Q: The target is a bacterial ABM domain-containing protein.

Target sequence: MSTVKSAERHIICEVRGQAAHRARVEELLLELVGPARAEAGCLYYDLYQQSDEPDTFYIVDGWASAEAVAEHAEHPNVTKVVERLLPLLEVPLKVTTSNRVSDPA

Starting minibinder sequence: SIFLLWAEKPTDEAVEEFRRELRDLVEYIRRERVKGPRIVVLLGVSNPRILEKVKKVADEYRPEVPISEKFMI

A model of the two together, with the target as the first chain:
């Protein structure tokens, strides 16, 4: 039990919007933040805009368990936002997953 | 029992990795007689060509076990 100490799942999603659609992309992504943070299994859910490439956004989020991840992915709000978001992207979404290896703060 | 699989990379090689992982998972479910199984495929890719291939792979097993595909965002 020395390498992975929790059931937590941590995710970084890179969202690169088409330049003409930056404001709409930001608006759609912001619609995810409040509802995601309200989910019982959400540890954090934060939206960032890249400092040098303003059409690029990052969602950095953490979940208590695999079940919490599944519940979020199945959330109707996520489905709705994804459907509206995908046509506005410059490149496909890039999702990176990880496990916490350090103790929580 | 919920089982997670990831379809993260937008390549044909990743689709074949996904195919192998799904096959092995379904064989495990069958062999261990898992009660009430469902598989959630977490999509980290939105390339239409690759996404269609992932869906076709999942369709091969959908009669045997419930499978859903969801974007993780």
């Amino acid at each position: 039990m020395s390498t992975v100490k929790s059931a937590e799942r941590h995710i970084i999603c890179e969202v690169r919007g088409q330049a003409a659609h930056r404001a709409r992309v930001e608006e759609l992504l912001l619609e995810l933040v409040g509802p995601a943070r309200a989910e019982a299994g959400c540890l954090y859910y934060d939206l960032y805009q890249q400092s040098d490439e303003p059409d690029t956004f990052y969602i950095v989020d953490g979940w208590a368990s695999a079940e919490a991840v599944a519940e979020h992915a199945e959330h109707p709000n996520v489905t709705k936002v994804v459907e509206r978001l995908l046509p506005l992207l410059e490149v496909p979404l890039k999702v990176t997953t990880s496990n916490r290896v350090s103790d929580p703060a | 029992s919920i089982f997670l699989l990831w379809a993260e990379k937008p390549t044909d090689e990743a689709v074949e990795e996904f195919r192998r992982e799904l096959r092995d998972l379904v064989e495990y479910i069958r062999r261990e007689r898992v009660k009430g199984p469902r598989i959630v495929v977490l999509l980290g890719v939105s390339n239409p060509r690759i996404l269609e291939k992932v869906k076709k792979v999942a369709d091969e097993y959908r009669p045997e076990v419930p499978i859903s595909e969801k974007f993780m965002i």

A: All structures and effects on binding here are inferred from computed predictions, and none is measured.

Q: With F71→I in the binder, what outcome for binding would you anticipate?

A: Essentially no predicted change. On the binder's third strand, phenylalanine rests against the target's helical V82 and L86. Isoleucine reaches only V82, but it is still hydrophobic, which may be enough. The starting sequence remains the template, the best design so far and the base for the next edit.

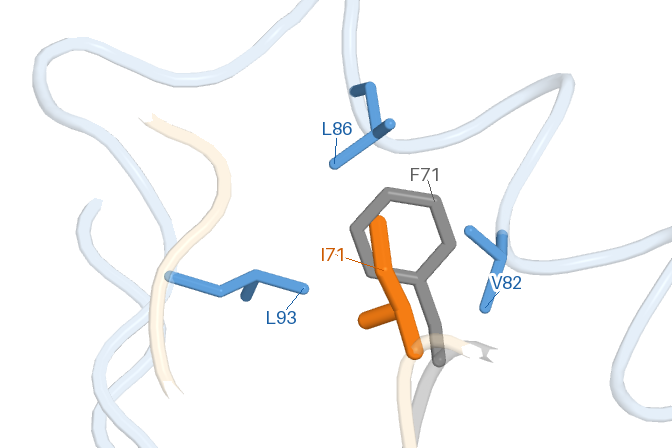
Binder F71→I near target V82, L86 and L93, with the old side chain gray, the new one orange and target residues blue. In every panel, a dashed line is a polar contact in that particular model; only those that persist from model to model count as bonds in the text.

Q: Does binding survive E8→N + F71→L intact?

A: Yes, it is predicted to stay about level, so the template stands. In a binder loop, E8 hydrogen-bonds to target T97, whereas the shorter asparagine bonds to the backbone of target V95. Leucine keeps phenylalanine's contacts with target V82 and L86. Each seems to offer a comparable interaction.

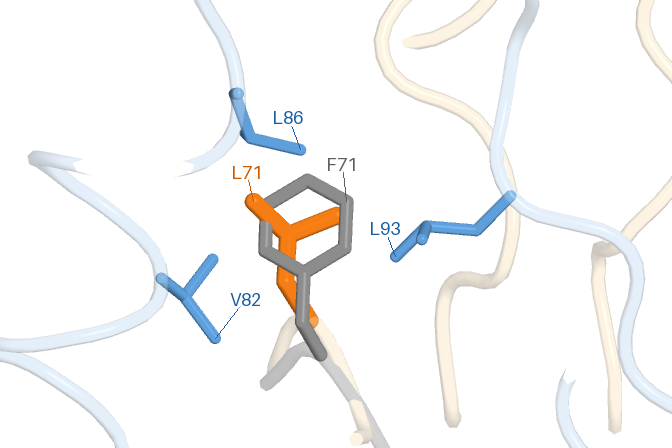
Binder F71→L beside target V82, L86 and L93.

Q: Does V45→H + N47→Y tend to improve or spoil binding?

A: It tends to improve it in the prediction, and both loop edits enter the template. Histidine, like valine, only grazes target L93, but tyrosine lies against target P92, which asparagine hardly reaches. Binder G44 also gains a backbone hydrogen bond with target V95. Aromatic rings often suit proline, though this pairing cannot show which edit helps.

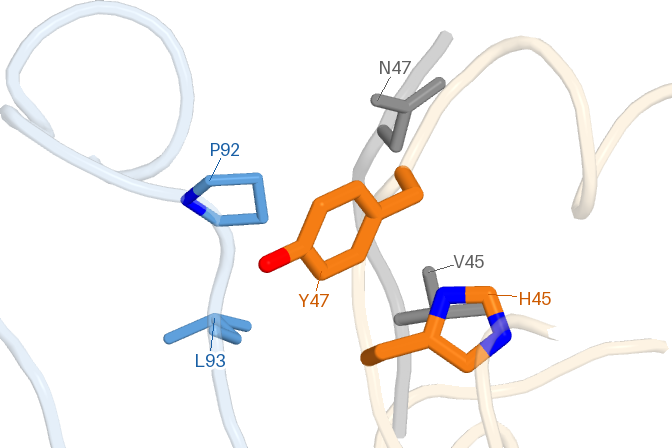
Binder V45→H + N47→Y with target P92 and L93.

Q: After Y47→E + F71→L, does the binder attach better than before?

A: No, it is expected to attach less well, and neither edit is kept. Glutamate still meets target P92, while leucine holds target L86 and L93 but loses V82. Binder L4, W6 and M72 also shed contacts. The cost could come from either edit or from their combination.

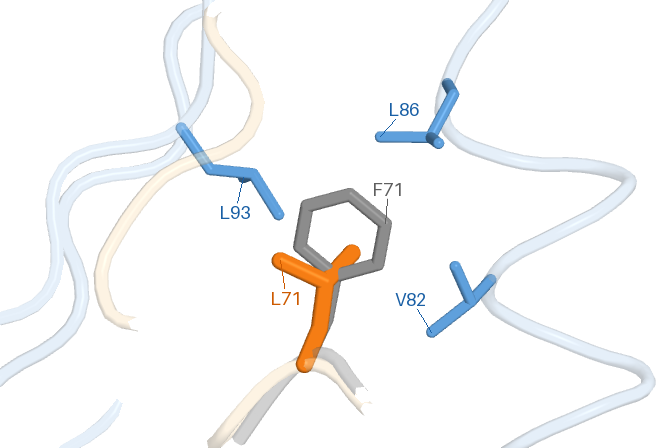
Binder F71→L near target V82, L86 and L93.

Q: Is binding enhanced by H45→F?

A: No, predicted binding is diminished, so histidine stays. Either ring merely brushes target L93, which explains little. Farther off, binder S68 loses its hydrogen bond to target E74, so the effect may be indirect.

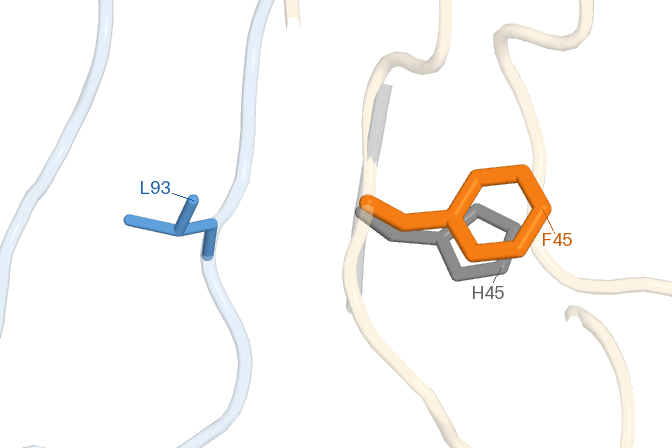
Binder H45→F beside target L93.

Q: What happens to binding if we go with G44→D?

A: Modelled binding gets much weaker, and the template keeps glycine. This loop position retains its backbone hydrogen bond with target V95, and aspartate adds packing there, but binder W6 loses target V95 and T97. A charged side chain may be hard to accommodate beside a valine where the backbones run so close.

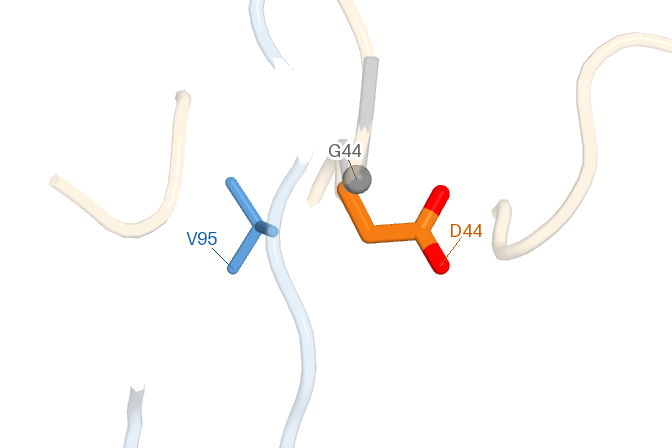
Binder G44→D next to target V95.

Q: What outcome would you anticipate from I2→M?

A: A predicted improvement, and M2 joins the template. Both side chains touch the target's helical E67 and A70 from the binder's first strand. Nearby, binder W6 trades target V95 and T97 for A66, and binder L42 gains target A70. Flexible, unbranched methionine may let the strands settle differently against that helix.

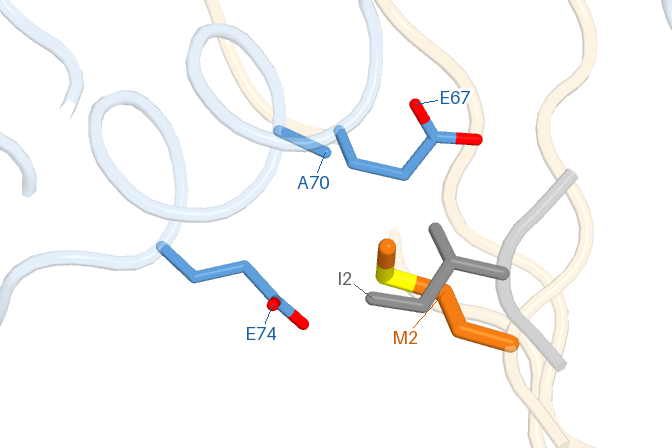
Binder I2→M with target E67, A70 and E74.

Q: Does binding come through W6→F + K56→E intact?

A: No, it weakens sharply in the prediction, and both edits are dropped. On the first strand, tryptophan leans on target A66, while the smaller phenylalanine finds no lasting contact. Binder M2 and L4 also lose contacts with that target helix. Position 56, in the binder's second helix, has no stable target contact either way, so the ring change is the likelier cause, though it is not isolated.

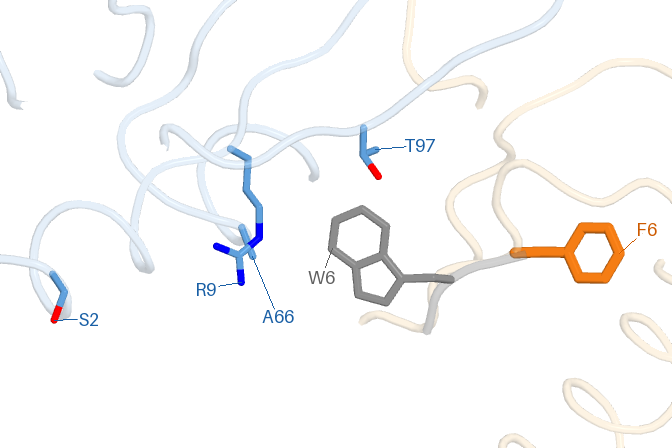
Binder W6→F with target S2, R9, A66 and T97.

Q: Is Y47→D likely to improve binding or spoil it?

A: It seems to do neither in the prediction, so Y47 stays. Aspartate sits against target P92 as tyrosine does, suggesting that this template does not depend on an aromatic ring there.

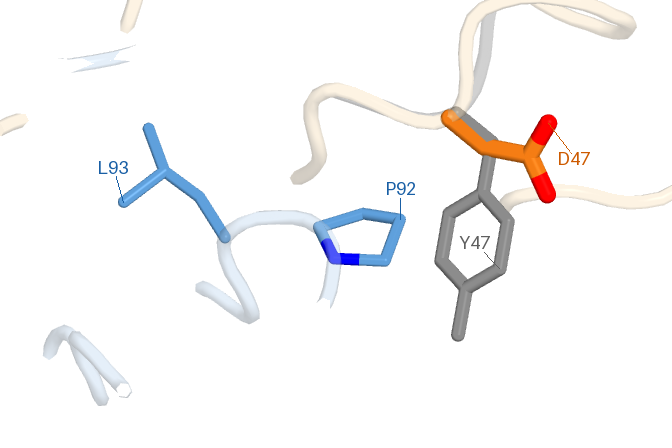
Binder Y47→D beside target P92 and L93.

Q: Does the binder attach better after E8→R?

A: No, it is predicted to attach far less well, and E8 is retained. Arginine preserves the hydrogen bond to target T97 and adds packing against it, but binder W6, L42 and M72 lose target A66, A70 and T97, respectively. Its length or reversed charge may unsettle the surrounding fit.

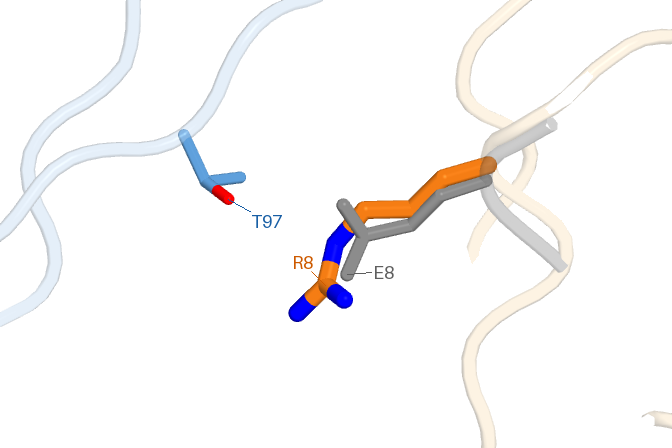
Binder E8→R next to target T97.

Q: Does K70→R enhance binding?

A: No, computed binding is essentially unaltered, and the template keeps lysine. Both residues lie against target A73 and E74 from the third strand. Each is long and positive, which plausibly suits the acidic E74.

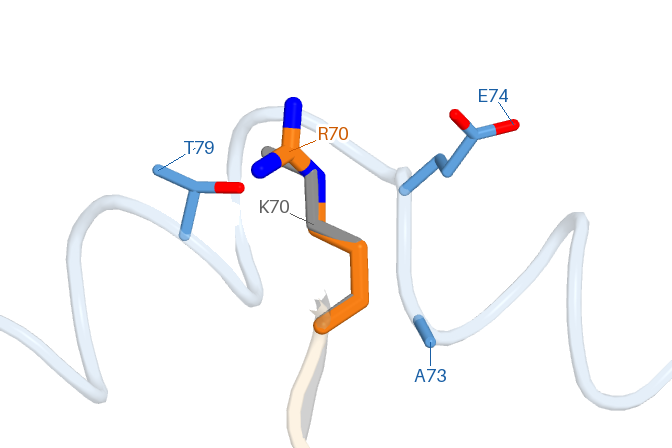
Binder K70→R with target A73, E74 and T79.

Q: What happens to binding with S46→N + K70→I?

A: Predicted binding gets much weaker, so neither edit carries forward. In the template, loop residue S46 nestles against target L93 and hydrogen-bonds to its backbone, while binder K70 meets target A73 and E74. The edited binder cannot be placed reliably, so its contacts are unknown and neither edit can be singled out.

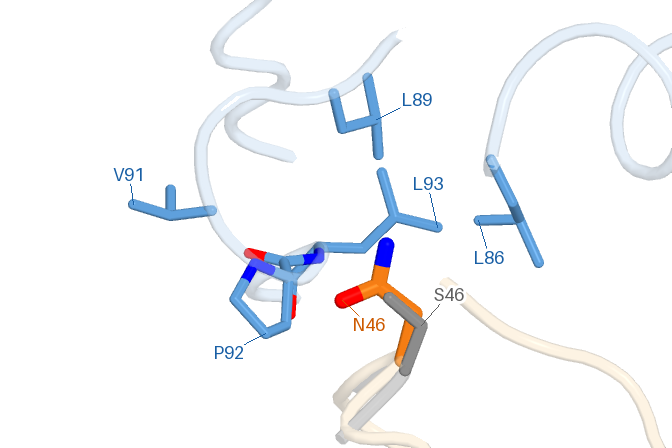
Binder S46→N, overlaid on the template's pose, with target L86, L89, V91, P92 and L93.

Q: If the binder carries F71→Y, what would you anticipate?

A: Essentially no change in predicted binding, and F71 remains. Tyrosine covers the same target residues, V82 and L86, and its added hydroxyl appears to be tolerated without contributing much.

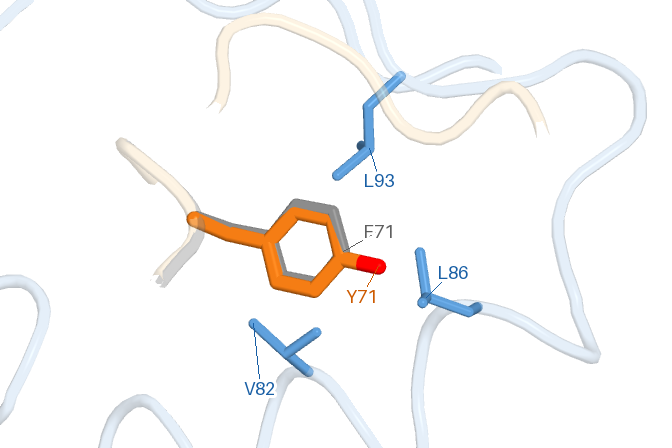
Binder F71→Y beside target V82, L86 and L93.

Q: Does binding survive S46→M intact?

A: No, it is expected to weaken greatly, so serine stays. Methionine touches target L86 and P92 but gives up serine's packing and hydrogen bond at target L93. It is bulkier and has no hydroxyl, so this spot probably favors a small hydrogen-bonding side chain.

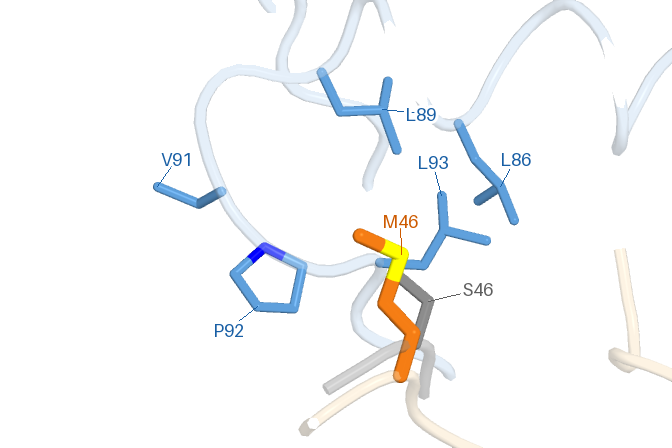
Binder S46→M among target L86, L89, V91, P92 and L93.

Q: Does E8→T + M72→W tend to help or harm binding?

A: It tends to harm it in the prediction, and the template is unchanged. Threonine loses the hydrogen bond to target T97 and only skims V95. In the binder's terminal loop, methionine touches target V69, V95 and T97. Tryptophan loses T97 but adds target I11, W63, H72 and A73, plus a hydrogen bond to D61. The lost bond at position 8 or strain from the large ring may outweigh those gains.

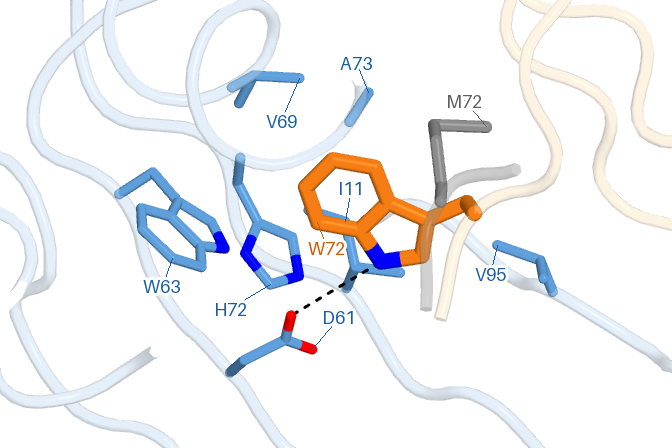
Binder M72→W among target I11, D61, W63, V69, H72, A73 and V95.

Q: After I73→L, does the binder hold the target better?

A: No, its modelled hold is weaker, and I73 stays. As the binder's last residue, either one contacts target C13, L32, I59 and L93, and leucine adds V82. However, its backbone loses the hydrogen bond to target H72, keeping the one to target Y45. The different branching may shift the chain end.

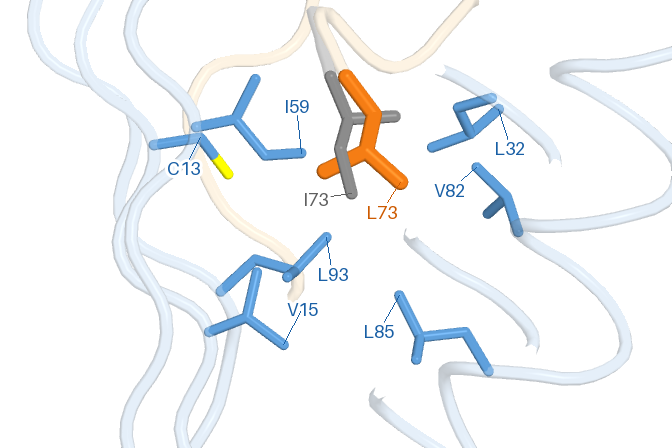
Binder I73→L among target C13, V15, L32, I59, V82, L85 and L93.

Q: Is binding enhanced by L4→V?

A: Yes, predicted binding is enhanced, and V4 enters the template. On the first strand, leucine touches target A66 and A70, whereas valine touches A66 and E67. Binder V40 picks up target A70, and binder E8 adds packing with target T97 and a hydrogen bond to its backbone. Valine is compact and favors strands, which may allow a closer fit.

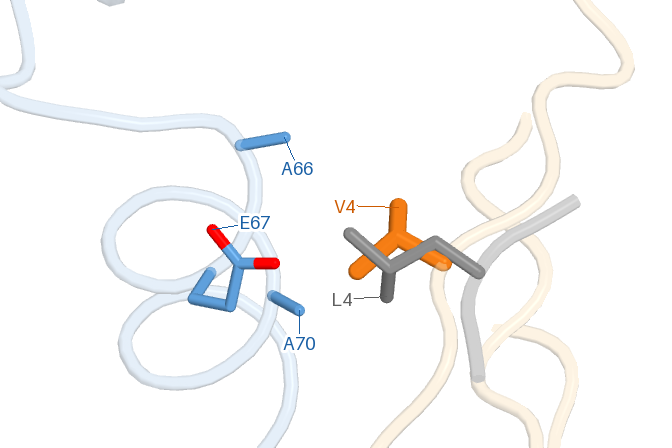
Binder L4→V with target A66, E67 and A70.

Q: What happens if we go with I73→Y?

A: Computed binding gets much weaker, so isoleucine is kept. The backbone still bonds to target Y45 and H72, and the side chain still meets target C13, but it exchanges I59 for V82 and L93. The larger, more polar tyrosine probably fits this hydrophobic pocket poorly.

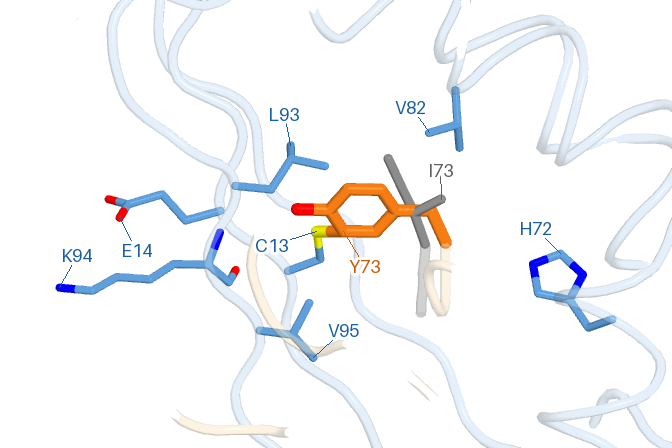
Binder I73→Y with target C13, H72, V82, L93 and their neighbors.

Q: Which design is best overall?

A: The one carrying I2→M + L4→V + V45→H + N47→Y, which is predicted to bind far better than the start, with a confidently modelled interface.

Its sequence: SMFVLWAEKPTDEAVEEFRRELRDLVEYIRRERVKGPRIVVLLGHSYPRILEKVKKVADEYRPEVPISEKFMI

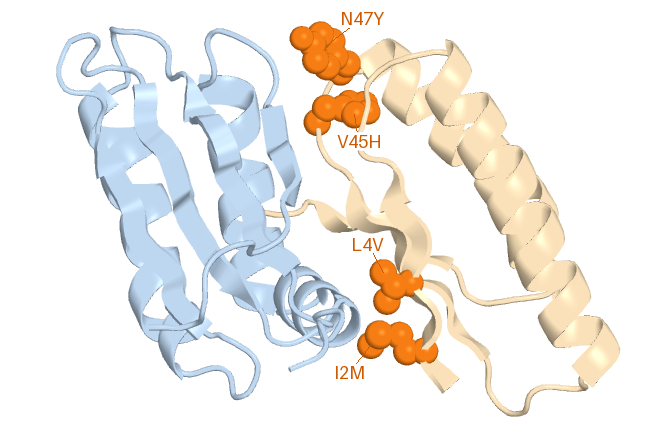
The whole final complex, with the target pale blue, the binder pale orange and side chains that differ from the start as orange spheres.

Q: What does this target want from a binder?

A: The predictions favor a hydrophobic strand face against the target helix around A66 and A70: flexible M2, compact V4 and large W6, supported by V40 and L42. Positive side chains at binder positions 38 and 70 meet target E74, with lysine or arginine serving at 70. Binder position 71 accepts several hydrophobic or aromatic side chains near target V82 and L86, while 73 prefers isoleucine, its backbone bonded to target Y45 and H72.

Along the target stretch from P92 to T97, the predictions favor hydrogen bonds from binder S46 to L93, G44 to V95 and E8 to T97. Binder position 45 prefers histidine to phenylalanine, and 47 takes tyrosine or aspartate. In the binder, they argue against aspartate at 44, methionine at 46, arginine at 8, leucine or tyrosine at 73 and, less certainly, a smaller ring at 6. Several of these make new contacts yet lower predicted binding, so fit appears to matter more than added bulk.